Client: The target is laminin subunit alpha from Eumalacostraca: MCASGYHGKATKGTPYDCLICACPLPSKTNNFAESCDFLDDGQSIRCDCKEGYVGERCEHCAAGYYGQPEILGQRCQPCQCNENINPNDLDACDYITGHCLTCLNNTYGNACERCAPGYFGDAIALKNCEHHCLAYQHTWSQDI

The starting minibinder is: PLSPVGAWRQIYKLRKSGDEATMELVIRLSEEFLRRHPGTRYAANARFVLARTRRRLAELRARQ

The two are predicted to dock like this:
Amino acid sequence: MCASGYHGKATKGTPYDCLICACPLPSKTNNFAESCDFLDDGQSIRCDCKEGYVGERCEHCAAGYYGQPEILGQRCQPCQCNENINPNDLDACDYITGHCLTCLNNTYGNACERCAPGYFGDAIALKNCEHHCLAYQHTWSQDI
Amino acid sequence: PLSPVGAWRQIYKLRKSGDEATMELVIRLSEEFLRRHPGTRYAANARFVLARTRRRLAELRARQ
Repeated sequence: MCASGYHGKATKGTPYDCLICACPLPSKTNNFAESCDFLDDGQSIRCDCKEGYVGERCEHCAAGYYGQPEILGQRCQPCQCNENINPNDLDACDYITGHCLTCLNNTYGNACERCAPGYFGDAIALKNCEHHCLAYQHTWSQDI
Repeated sequence: PLSPVGAWRQIYKLRKSGDEATMELVIRLSEEFLRRHPGTRYAANARFVLARTRRRLAELRARQ
């Protein structure tokens, strides 16, 4: 059995028994597969991608990750949305740019780092963005 | 029903099972994924798991 990211049979006794999976590139730097299969045509490869990578050749980042894994030296990185996205949402962040697309908890910004307009609090540490205008306005009026 | 990401994560978690019943489940889940979510970037990965799991299951049954 070949090491992770390689394919073939180690028992043939040749220096080429295990070959790197081109998933997407035939380089240790840009091989993001645990294993791969060659189809009967000997030219087509099918990749079993590592977590964070998707696509026929692991050329795209999975939900919650971003990057361009087809570019040599690049890899998928976790989107940094300050835990203000739904990790099960396919489009929670842009898989190319890492911009957060659907901020939750009344937050907004490219990293969901701000309370949304009309909300106040701390989007990152306290996670207490609240819309206090009406409640605060009524409370303030009663005190005066 | 699970979101496309949730559905794919379920398939991904189970994809390497050597258990016949689990392999049958993976096949069913992958087929349903492709029916429900054919346009996602995960479709190619579901097709891979489906094809590999079908082969693995057929090989297991041929040895029995």

Consultant: Every structure and outcome here is a computer prediction, with no binding measurements behind it.

Client: What does R52W do, in the binder's third helix?

Consultant: Predicted affinity is essentially unchanged. Arg52 forms salt bridges with the target's Asp37 and Asp48 and a hydrogen bond to Ser35, while tryptophan makes no lasting contact. The contacts don't explain why that loss is tolerated. The starting design remains the running best.

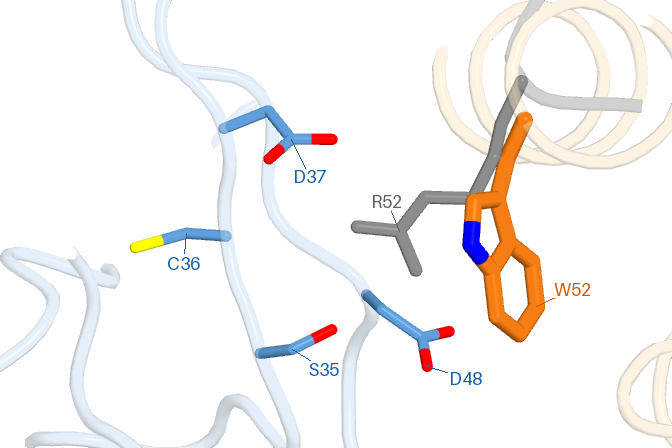
R52W near the target's Ser35, Asp37 and Asp48, with the old side chain gray, the new one orange and target residues blue. Dashes in these pictures mark polar contacts in a single prediction; a bond that most other predictions lack is treated as absent in the text.

Client: And R15N, in the first helix?

Consultant: Computed binding goes down. Arg15 pairs its positive charge with the target's Glu34 and Asp48, and asparagine is probably too short and too neutral to substitute. This design's placement on the target is uncertain, so its new contacts are unknown.

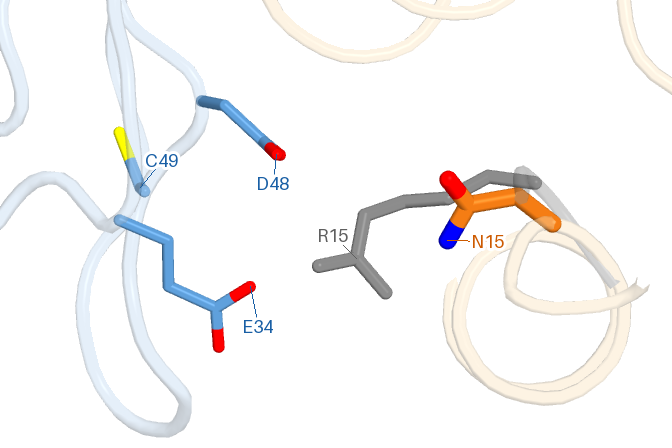
R15N with the target's Glu34, Asp48 and Cys49.

Client: What about the longer side chain of R15M?

Consultant: Predicted affinity decreases, again without a reliable binding arrangement. Methionine has much of arginine's reach but cannot form salt bridges, which suggests length alone is insufficient.

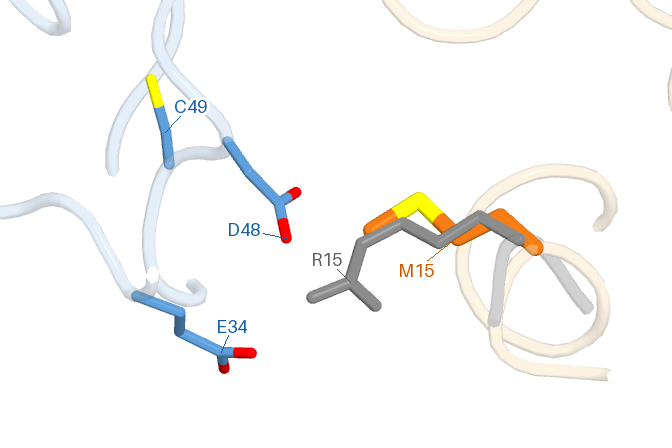
R15M laid onto the earlier design's pose, near the target's Glu34, Asp48 and Cys49.

Client: And R15T?

Consultant: Computed binding goes down, and the docking is again doubtful. Threonine's hydroxyl seems a poor substitute for a charge facing two acidic side chains. All three replacements remove that charge, the likeliest common cause. Arg15 stays.

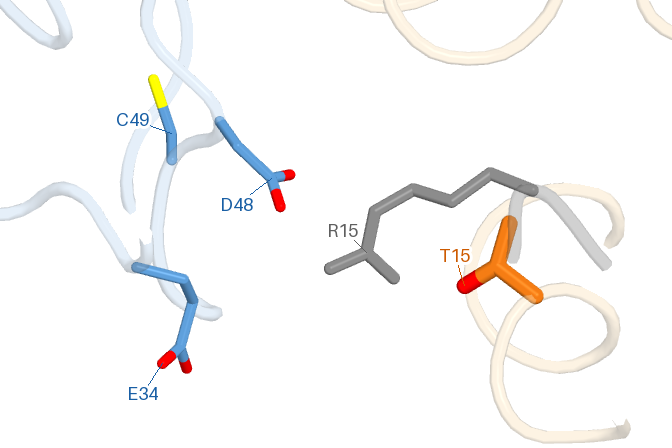
R15T beside the target's Glu34, Asp48 and Cys49.

Client: How does R55Q fare, in the third helix?

Consultant: Predicted affinity holds about level. Glutamine gives up Arg55's salt bridge to the target's Asp37, while the binder's Arg9 gains a hydrogen bond to the target's Ala63 backbone. The bridge may be dispensable because Arg52 also pairs with Asp37. The running best is unchanged.

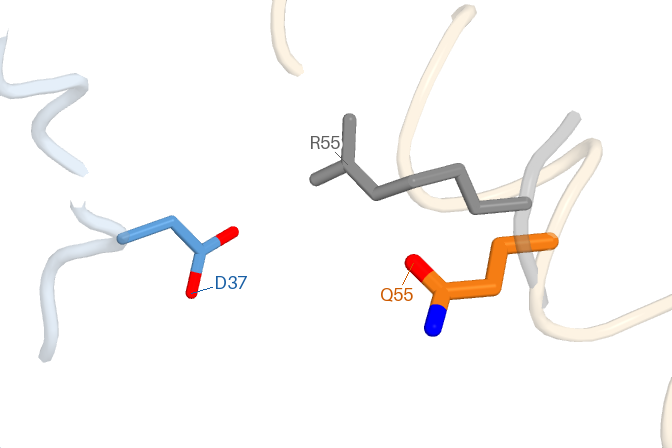
R55Q and the target's Asp37.

Client: What happens with A44L, in the same helix?

Consultant: Computed binding goes down. Ala44 rests against the target's Glu56, where a bulky, oily leucine may not fit. That is tentative, since the prediction cannot place this design with confidence. Alanine stays.

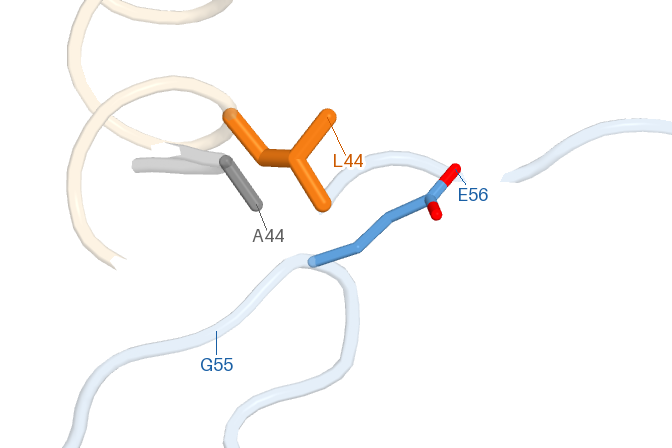
A44L near the target's Gly55 and Glu56.

Client: And W8Y, in the first helix?

Consultant: Predicted affinity increases sharply, making this the running best. Trp8 only grazes the target's Val54, and tyrosine has no persistent target contact. The binder's Arg9 gains the bond to the target's Ala63 backbone, but it did so with R55Q too, without benefit. Perhaps the smaller ring lets the binder settle better; the contacts don't establish a cause.

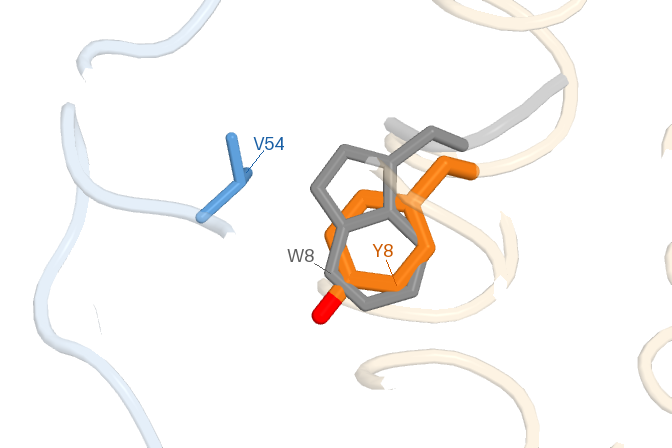
W8Y with the target's Val54.

Client: What does adding L14R, also in the first helix, do?

Consultant: Computed binding goes up, and the running best now carries W8Y and L14R. Neither leucine nor arginine here touches the target consistently, and the binder's Arg9 loses its bond to Ala63. Extra positive charge might suit the target's acidic residues from a distance, but no contact accounts for the gain.

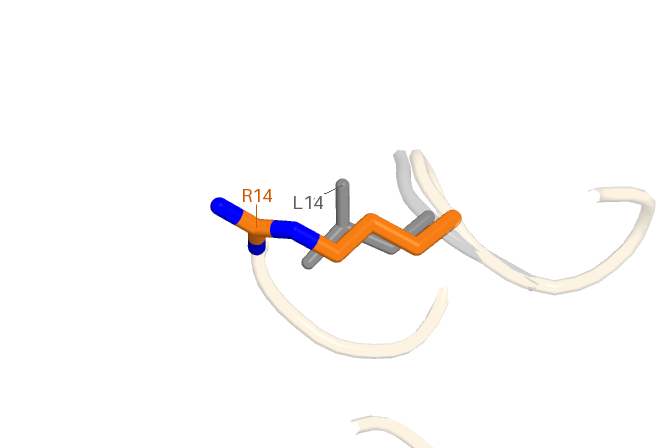
L14R, with no target residue close enough to draw.

Client: How about R52F on that design?

Consultant: There is a large decrease in predicted affinity, so Arg52 stays. Phenylalanine loses the links to the target's Ser35, Asp37 and Asp48, and the binder's Phe48 loses touch with Asp37. Yet tryptophan dropped the same polar links harmlessly in the starting design, so their loss cannot be the whole story. The different ring or the intervening replacements may matter.

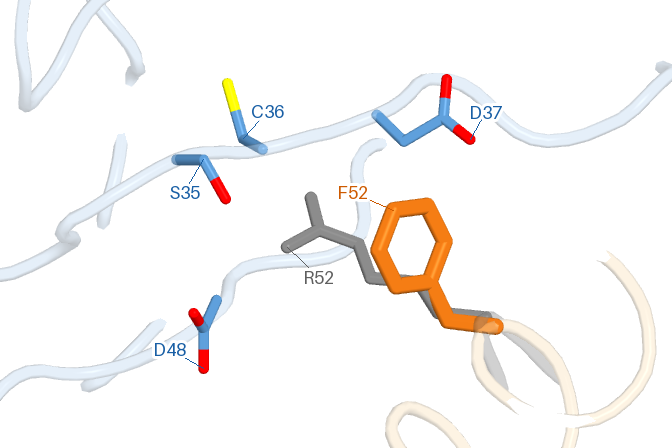
R52F facing the target's Ser35, Asp37 and Asp48.

Client: And Y8W, with Arg14 now present?

Consultant: Computed binding goes down steeply. Tryptophan regains its glancing contact with the target's Val54, which evidently does not pay for the change. Tyr8 is favored with or without Arg14, and it stays.

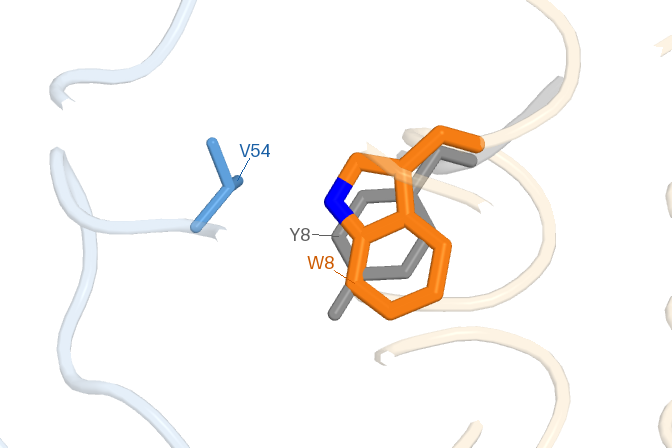
Y8W near the target's Val54.

Client: What about R41I, in the loop before the third helix?

Consultant: Predicted affinity decreases. Arg41 lies against the target's Val54, His60 and Tyr95 and hydrogen-bonds to the backbone at Gly55 and Cys61. Isoleucine keeps only His60, and the binder's Tyr42 loses the target's Ala62, although Arg9 regains its Ala63 bond. Arginine's length and polar tip probably both matter, and it is retained.

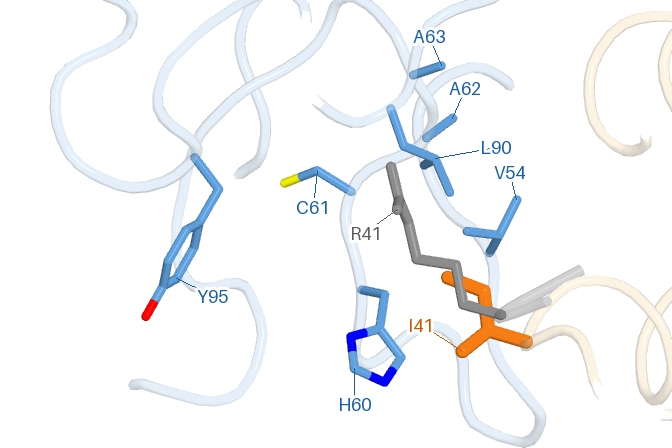
R41I among the target's Val54, His60, Cys61 and Tyr95.

Client: And V5I, early in the first helix?

Consultant: Computed binding goes down by a wide margin. Isoleucine meets the same target residues as valine: Ala63, Asn88 and Leu90. However, the binder's Ser3 loses its hydrogen bond to the Asn88 backbone, and Tyr42 loses contact with Leu90. One extra carbon may wedge a snug site apart, so Val5 stays.

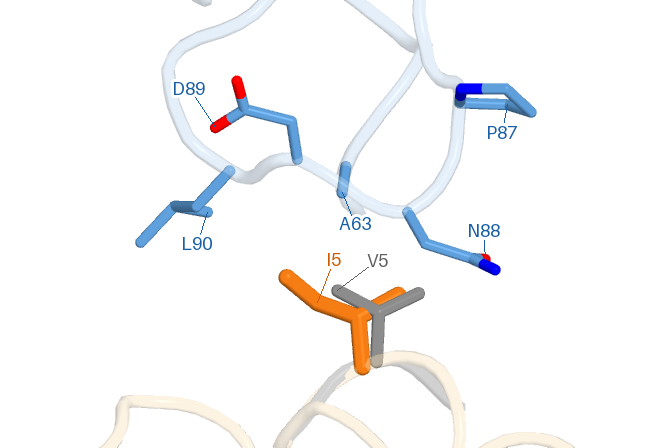
V5I against the target's Ala63, Asn88 and Leu90.

Client: What does S3L do, in the binder's opening loop?

Consultant: It brings a decrease in predicted affinity and is not kept. Serine hydrogen-bonds to the target's Asn88 backbone, whereas leucine merely brushes that residue. An oily side chain seems to offer little in exchange for the polar contact.

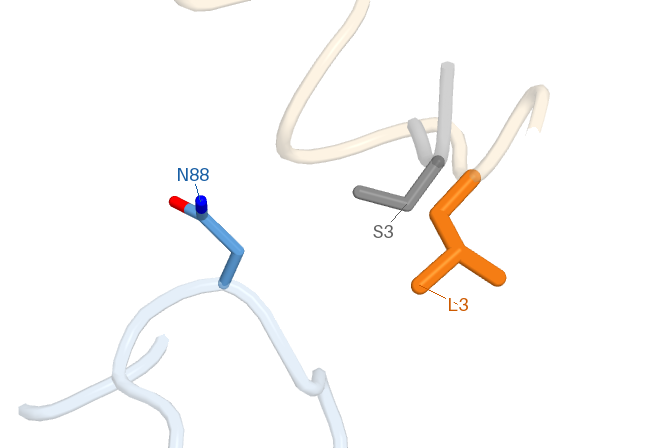
S3L beside the target's Asn88.

Client: And P4V, at the start of the first helix?

Consultant: Computed binding goes up, and P4V joins W8Y and L14R in the running best. Proline hardly reaches the target's Leu90, but valine sits against it, a nonpolar pairing that plausibly explains the gain. The binder's Ser3 loses its Asn88 bond, so that bond is apparently not essential.

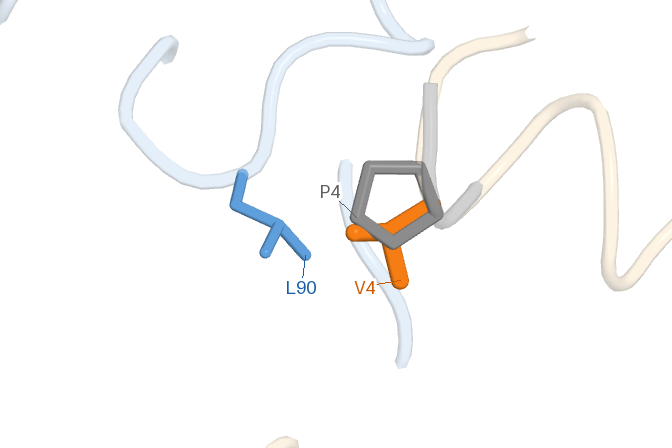
P4V with the target's Leu90.

Client: How does V4I compare?

Consultant: Predicted affinity hardly moves. Isoleucine is larger but touches the target's Leu90 only lightly, so the added bulk appears to bring nothing. The running best keeps Val4.

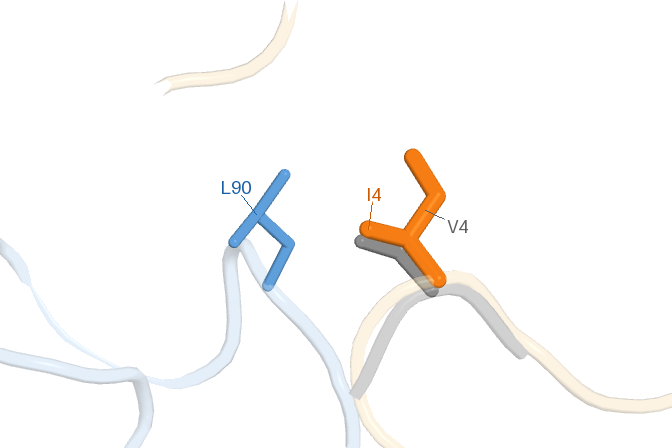
V4I next to the target's Leu90.

Client: What about V5A?

Consultant: Computed binding goes down a long way. Alanine keeps the target's Asn88 but loses Ala63 and Leu90. The binder's Val4 also loses Leu90, though Ser3 recovers its Asn88 bond. With both larger and smaller replacements faring poorly, this site seems sized for valine, which stays.

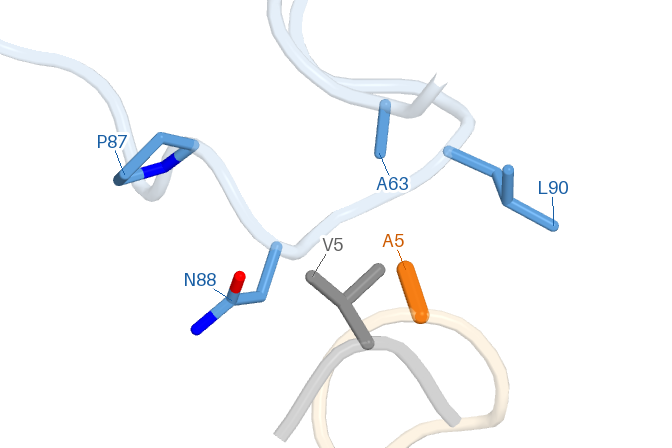
V5A near the target's Ala63, Asn88 and Leu90.

Client: And F48W, in the third helix?

Consultant: Predicted affinity decreases, so Phe48 stays. Phenylalanine covers the target's Asp37, Arg46, Cys47 and Asp48. Tryptophan adds a hydrogen bond to the Arg46 backbone but loses Asp37, and the binder's Arg52 loses its links to the target's Ser35 and Asp48. The larger ring probably disturbs its neighbor.

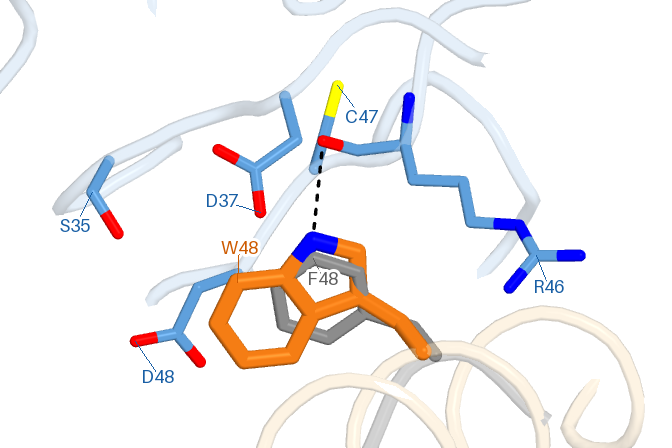
F48W among the target's Ser35, Asp37, Arg46, Cys47 and Asp48.

Client: Which design is best overall?

Consultant: The one carrying P4V, W8Y and L14R, with a confidently modelled interface and a large increase in predicted affinity over the start: PLSVVGAYRQIYKRRKSGDEATMELVIRLSEEFLRRHPGTRYAANARFVLARTRRRLAELRARQ

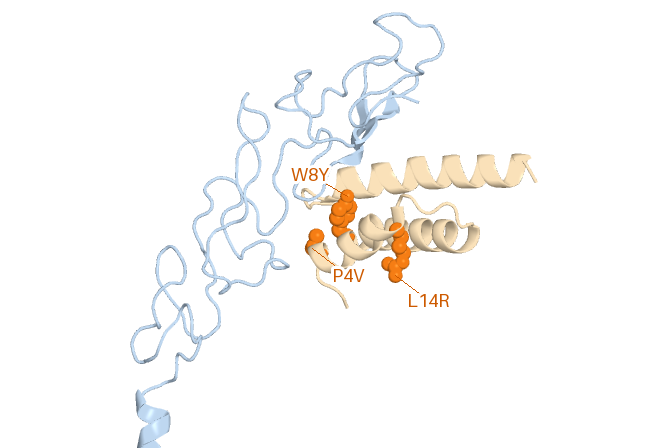
The final complex, with the target pale blue, the binder pale orange and side chains that differ from the start as orange spheres.

Client: What does this target want from a binder?

Consultant: The predictions favor positive charge facing the target's acidic strands: Arg15 toward Glu34 and Asp48, and Arg52 toward Asp37 and Asp48, though the evidence for Arg52 is mixed and Arg55 looks optional. They favor compact nonpolar side chains around the target's Leu90, with valine at binder position 5 and valine or isoleucine at 4. The binder's Arg41 supplies reach and hydrogen bonding, Phe48 a flat ring over the strands, and Ala44 a small side chain beside the target's Glu56.

The binder's Arg9, Tyr12, Lys16, Tyr42 and Asn45 also contact the target, but no replacement tests them. Tyr8 and Arg14 improve computed binding without lasting contacts. The predictions argue against neutralizing Arg15, resizing Val5, enlarging Ala44 or Phe48, and placing leucine at 3, tryptophan at 8, isoleucine at 41 or phenylalanine at 52.